# Side-chain choices in a minibinder for an Amycolatopsis DUF6292 protein

The target, a DUF6292 domain-containing protein from Amycolatopsis: MSSVVDFGNDIGYRLSRALRGYLSVTARAVGVGWESCTVDLDEPVSAYIALDWRLARFPGRDVALLWDEVNGWAVAVEEPGGERAIVLAYLGGDRLVPEPASVVALLAAVRADDHSIGQPDPPGLRRSGRHEELLDCFRIAGDALRSNSSPA

The starting 64-residue minibinder: SKFNVEEELEKIEDEDIRESARNLIKSMGDPSYEYAKPLLEFYAASDEDEDEALEKLIEFEKNQ

Here is the predicted structure of the unmutated complex.
Amino acid sequence: MSSVVDFGNDIGYRLSRALRGYLSVTARAVGVGWESCTVDLDEPVSAYIALDWRLARFPGRDVALLWDEVNGWAVAVEEPGGERAIVLAYLGGDRLVPEPASVVALLAAVRADDHSIGQPDPPGLRRSGRHEELLDCFRIAGDALRSNSSPA
Amino acid sequence: SKFNVEEELEKIEDEDIRESARNLIKSMGDPSYEYAKPLLEFYAASDEDEDEALEKLIEFEKNQ
Repeated sequence: MSSVVDFGNDIGYRLSRALRGYLSVTARAVGVGWESCTVDLDEPVSAYIALDWRLARFPGRDVALLWDEVNGWAVAVEEPGGERAIVLAYLGGDRLVPEPASVVALLAAVRADDHSIGQPDPPGLRRSGRHEELLDCFRIAGDALRSNSSPA
Repeated sequence: SKFNVEEELEKIEDEDIRESARNLIKSMGDPSYEYAKPLLEFYAASDEDEDEALEKLIEFEKNQ
């Protein structure tokens, strides 16, 4: 395809690889496959995982996981037709790219109507853009504790 | 006979991509070799082969 002139070096290629790999693993962890995932590398970089079940308290609405480079993970329900989503909870914390198990835990909490995990407001973990900084979020080990002495 | 993550990671030439893969593997705990291998092959694919490598990973996931 476009292998003649421009390949291999730009930051978009690295982001695509990192995000797609992470999404593949995370989708499997929450019980679906890549066919349920969508990636949009335009700013703000975002991703979406369609789930195949619904919450009794939101009849007629499919549940989805949303991720974006500013707010990280969120659980949402889709309006009929799938054109808009209503966020039920953001994962929060200080990790834009958390362990897949953290996403599973957020989903389980929302499904149980358990408000001890997640938060209603978008956490604003970073500004959109600055793709080198975003790529670093995928490179940083995920086992650091949330022991920051200066919460926002 | 044992799964060797470091050996497979060394096949990923781009440092940013390699470290992203390393972080993901760590976040998964102790993934089976059967799953970790196609995942790391996706990370190691050339830019022009990325879509094909992703399709192979997806196919593997569907058969599990």

The site is largely helical, with exposed arginines (Arg14, Arg17, Arg20, Arg28, Arg139) among the target's Tyr13, Val25, Trp34 and Phe138. The binder meets it mainly through helices 2, 3 and 4. All structures here are modelled, and each substitution's effect is inferred from those models rather than measured.

Each step alters the binder and is compared with the working design, the best version so far.

## Step 1: Position 50

Does changing glutamate 50 to asparagine help, hurt or make no difference?

Result: It is predicted to hurt badly. Glu50, in helix 4, forms salt bridges with target Arg17 and Arg20 and a hydrogen bond with Ser16. The variant cannot be placed reliably, perhaps because asparagine is shorter and uncharged.

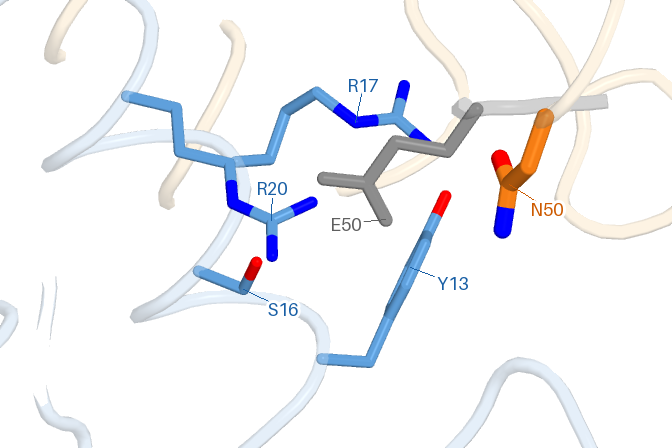
Glutamate 50 (gray) to asparagine (orange), overlaid on the earlier pose, with target Tyr13, Ser16, Arg17 and Arg20 (blue). The close-ups each come from a single predicted structure, whose polar contacts are dashed; the text goes by what most predictions agree on, which may be fewer bonds.

## Step 2: Position 41

Is binding enhanced by changing glutamate 41 to lysine?

Result: No, predicted binding is diminished. Neither side chain at this helix 3 position touches the target consistently, so contacts do not explain the loss. Added positive charge may be unwelcome facing an arginine-rich site.

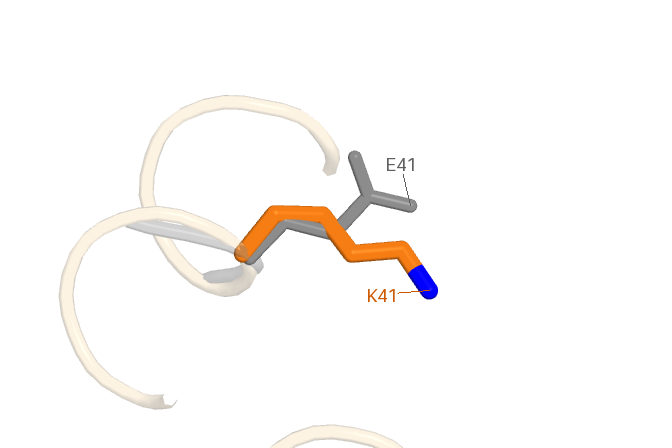
Glutamate 41 to lysine, with no target residue near enough to show.

## Step 3: Positions 39 and 61

Do leucine 39 to phenylalanine and glutamate 61 to lysine together leave affinity intact?

Result: No, predicted affinity drops sharply. Leu39, in helix 3, rests against target Val25, while Glu61, in helix 4, grazes Ser24, Arg28 and Trp34. The variant has no dependable pose. Crowding at Val25 or repulsion from Arg28 could be responsible.

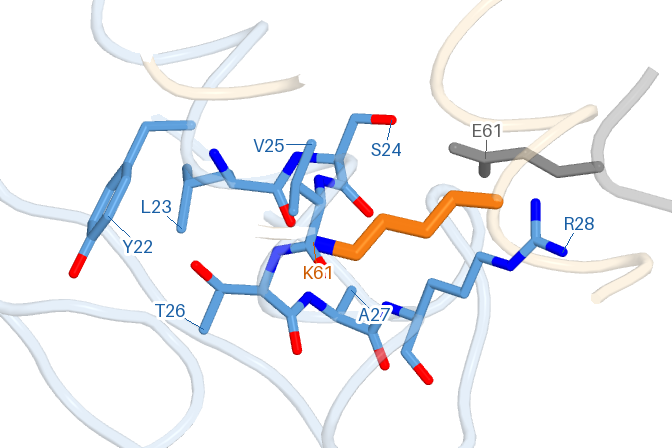
Glutamate 61 to lysine, overlaid on the earlier pose, with target Tyr22 through Arg28.

## Step 4: Positions 15 and 45

Is glutamate 15 to asparagine, with alanine 45 to serine, a gain or a loss?

Result: A loss, by prediction. In helix 2, Asn15 gives up the salt bridge to target Arg139 and only brushes it. Loop residue 45 keeps its backbone hydrogen bond to target Arg17. Neither substitution is tested alone, so the cause stays open.

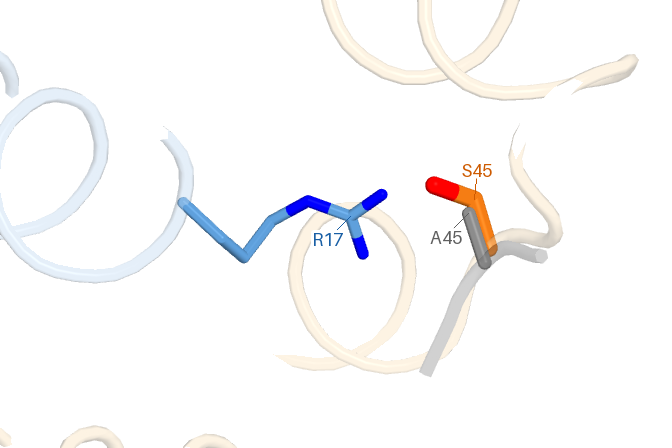
Alanine 45 to serine, with target Arg17.

## Step 5: Positions 36 and 61

Is alanine 36 to leucine, with glutamate 61 to glutamine, a neutral change?

Result: No, it is predicted to be beneficial. Gln61 lies against target Arg28, which glutamate only grazed, while position 36 in helix 3 makes no lasting target contact either way. Credit cannot be divided, and both substitutions enter the working design.

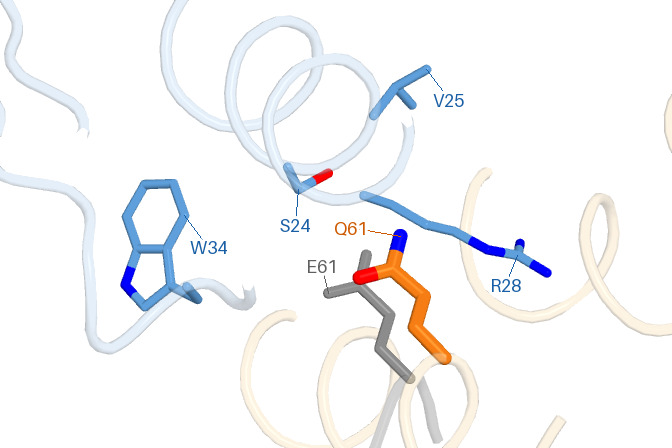
Glutamate 61 to glutamine, with target Ser24, Val25, Arg28 and Trp34.

## Step 6: Position 17

How does isoleucine 17 to leucine rate: helpful, harmful or neutral?

Result: Neutral in the prediction. This helix 2 side chain still meets target Arg14 and Arg17 but trades Tyr13 for Ala18. Either isomer seems able to cover the arginines' nonpolar stems. Ile17 stays.

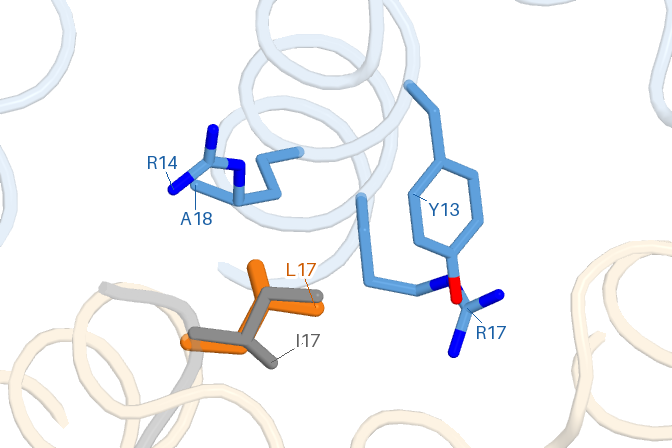
Isoleucine 17 to leucine, with target Tyr13, Arg14, Arg17 and Ala18.

## Step 7: Position 19

Does glutamate 19 to leucine enhance binding?

Result: No, predicted binding is essentially unaltered. Both side chains lean on target Arg139 from helix 2, suggesting that charge is dispensable here. Binder Glu15 also loses its salt bridge to Arg139, at no evident net cost. Glu19 stays.

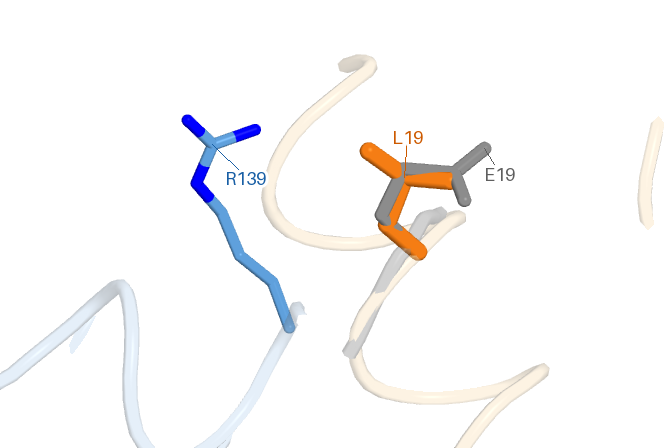
Glutamate 19 to leucine, with target Arg139.

## Step 8: Position 61

Does glutamine 61 to tyrosine leave affinity intact?

Result: Yes, predicted affinity is intact. Tyrosine keeps the packing against target Arg28 and adds a hydrogen bond involving the backbone, without a clear benefit. Gln61 stays.

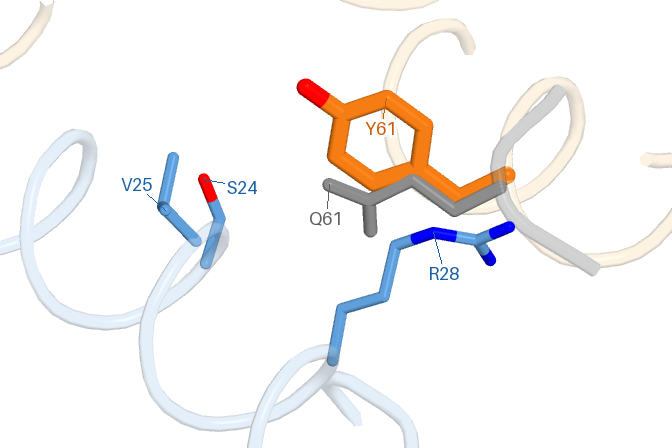
Glutamine 61 to tyrosine, with target Ser24, Val25 and Arg28.

## Step 9: Position 50

Would you call glutamate 50 to phenylalanine a gain or a loss?

Result: A large predicted loss. The ring contacts target Tyr13, Ser16, Arg17 and Arg20 but cannot form glutamate's salt bridges or hydrogen bond. Binder Tyr43 and Ser46 also lose backbone hydrogen bonds to Arg17. Together with step 1, this suggests that the position needs negative charge, which packing cannot replace.

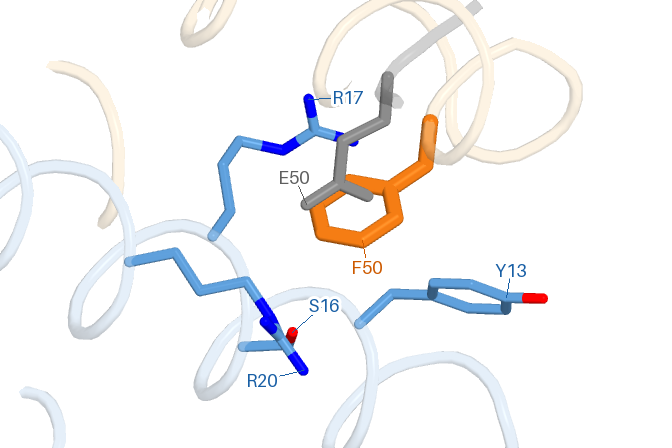
Glutamate 50 to phenylalanine, with target Tyr13, Ser16, Arg17 and Arg20.

## Step 10: Positions 24 and 51

Is leucine 24 to alanine, with aspartate 51 to arginine, neutral for binding?

Result: No, it is predicted to be highly detrimental. Leu24, in helix 2, covers target Tyr22 and Val25, and Asp51, in helix 4, pairs with Arg20. No reliable complex emerges. Lost nonpolar bulk, reversed charge or both could explain this.

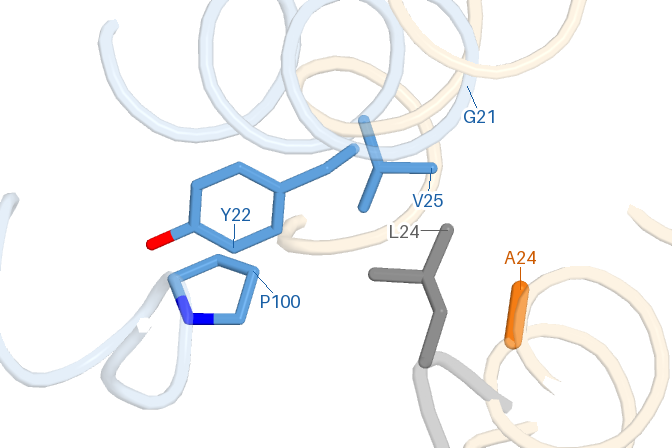
Leucine 24 to alanine, overlaid on the earlier pose, with target Gly21, Tyr22, Val25 and Pro100.

## Step 11: Positions 47 and 62

Does aspartate 47 to phenylalanine, with lysine 62 to arginine, help, hurt or do neither?

Result: The pair is predicted to hurt severely. In helix 4, Asp47 hydrogen-bonds to target Tyr13 and Lys62 forms a salt bridge with Glu35. The variant's placement is uncertain. Phenylalanine is the more drastic change, since arginine keeps lysine's charge, but neither is isolated.

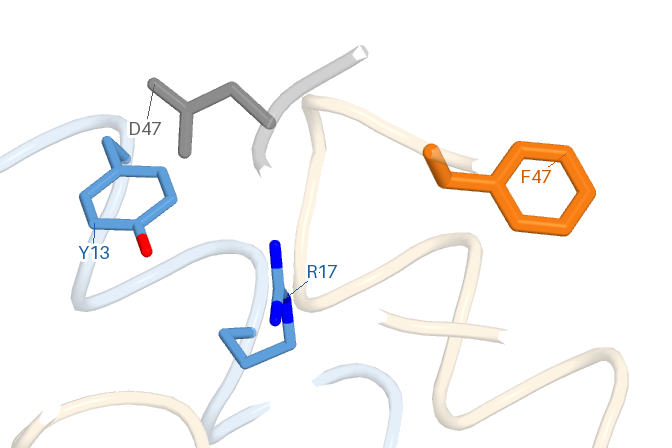
Aspartate 47 to phenylalanine, overlaid on the earlier pose, with target Tyr13 and Arg17.

## Step 12: Position 16

Is binding enhanced by changing aspartate 16 to tryptophan?

Result: No, it is expected to weaken. Asp16, in helix 2, bridges target Arg14 and Arg139 and touches Leu135. Tryptophan merely lies against the arginines. Losing the salt bridges apparently outweighs relief from the like charge of target Asp136.

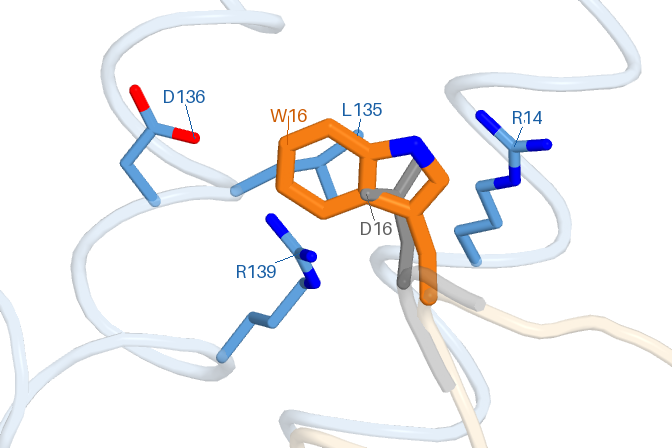
Aspartate 16 to tryptophan, with target Arg14, Leu135, Asp136 and Arg139.

## Step 13: Position 26

Does lysine 26 to tyrosine leave affinity as it is?

Result: No, predicted affinity increases. Neither residue at this helix 2 position holds a target contact in this comparison, so contacts offer no explanation. Shedding positive charge may help. Tyr26 joins the working design.

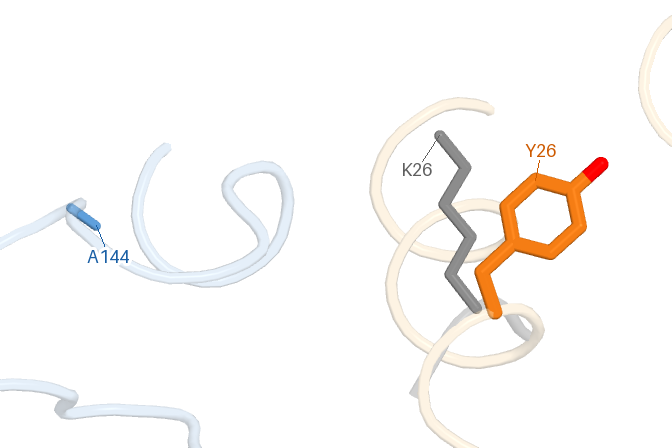
Lysine 26 to tyrosine, with target Ala144.

## Step 14: Position 19

Is glutamate 19 to aspartate a gain or a loss?

Result: Seemingly neither, as modelled. Asp19 gains a salt bridge to target Arg139 while binder Glu15 loses its own, so the arginine appears simply to swap partners. Glu19 stays.

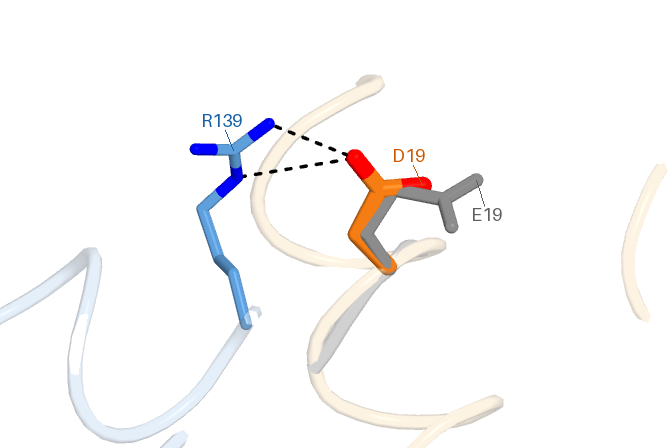
Glutamate 19 to aspartate, with target Arg139.

## Step 15: Position 54

Is leucine 54 to phenylalanine a neutral change?

Result: No, the prediction finds it beneficial. Leucine touches only target Trp34 from helix 4, whereas the ring also reaches Arg20 and Ser24, probably filling the space better. Binder Gln61 gains a hydrogen bond to Ser24, although some nearby packing is lost. Phe54 is carried forward.

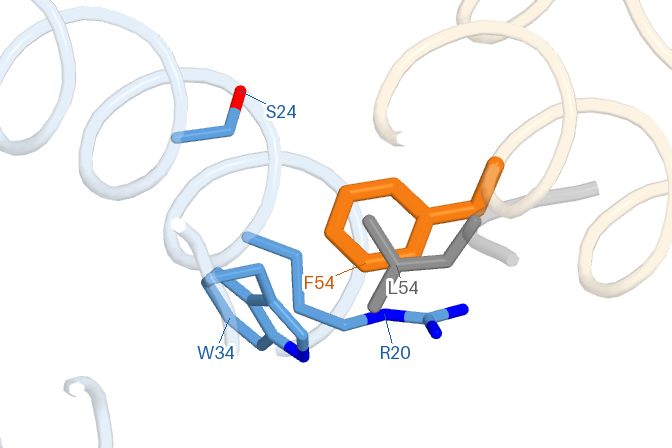
Leucine 54 to phenylalanine, with target Arg20, Ser24 and Trp34.

## Step 16: Position 22

Rate arginine 22 to methionine: does it help, hurt or do neither?

Result: Its predicted effect is neutral. Arginine has no regular target partner, while methionine reaches from helix 2 to target Ile140. Binder Glu19 also gains contacts with Arg139 and Ile140. Neither these nor the removed positive charge yields a clear advantage, and Arg22 stays.

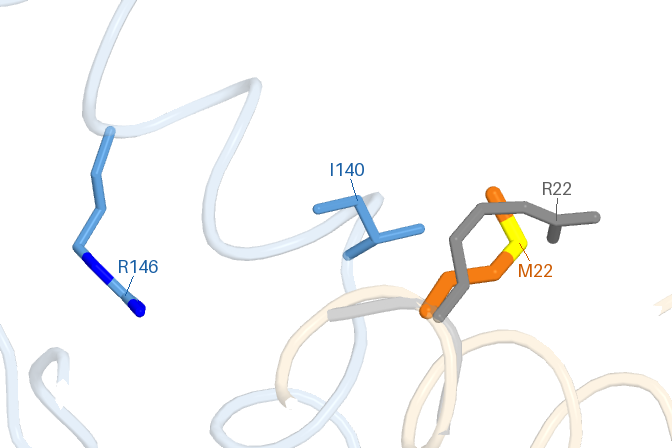
Arginine 22 to methionine, with target Ile140 and Arg146.

## Step 17: Position 61

With Tyr26 and Phe54 now present, does glutamine 61 to tyrosine enhance binding?

Result: No, modelled binding is again essentially unaltered. Tyrosine keeps contact with target Ser24 and Arg28 and adds Val25, but loses the hydrogen bond to Ser24, plausibly an even trade. Gln61 stays.

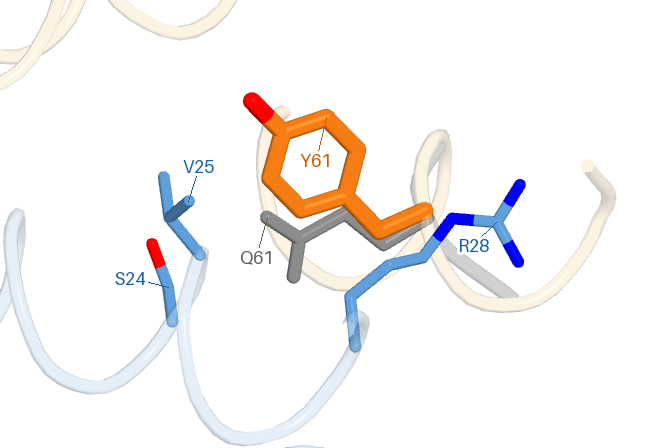
Glutamine 61 to tyrosine, with target Ser24, Val25 and Arg28.

## What the target wants

The best design comes from step 15 and carries Tyr26, Leu36, Phe54 and Gln61: SKFNVEEELEKIEDEDIRESARNLIYSMGDPSYEYLKPLLEFYAASDEDEDEAFEKLIEFQKNQ

Its interface is confidently modelled, and it is predicted to bind far better than the starting design. In this complex, Tyr26 does touch target Leu145.

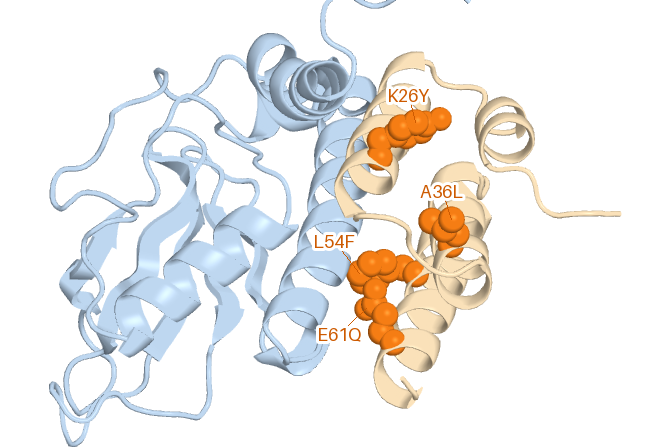
The final complex, with the target pale blue, the binder pale orange and the changed side chains as orange spheres.

The predictions favor acidic side chains facing the target's arginines, above all binder Glu50 at Arg17 and Arg20, then Asp16 at Arg14 and Arg139. Binder Asp47 and Asp51 look worth keeping, as do Leu24 and Leu39 against target Val25, though each is changed only in a pair.

They also favor phenylalanine at binder position 54, beside target Trp34, and tyrosine at 26. Position 17 accepts isoleucine or leucine, 61 glutamine or tyrosine, and 19 and 22 show some latitude.

The predictions disfavor trading the salt bridges at 16 or 50 for aromatic bulk. Turning acidic residues basic also looks risky, since every variant containing such a reversal fares worse.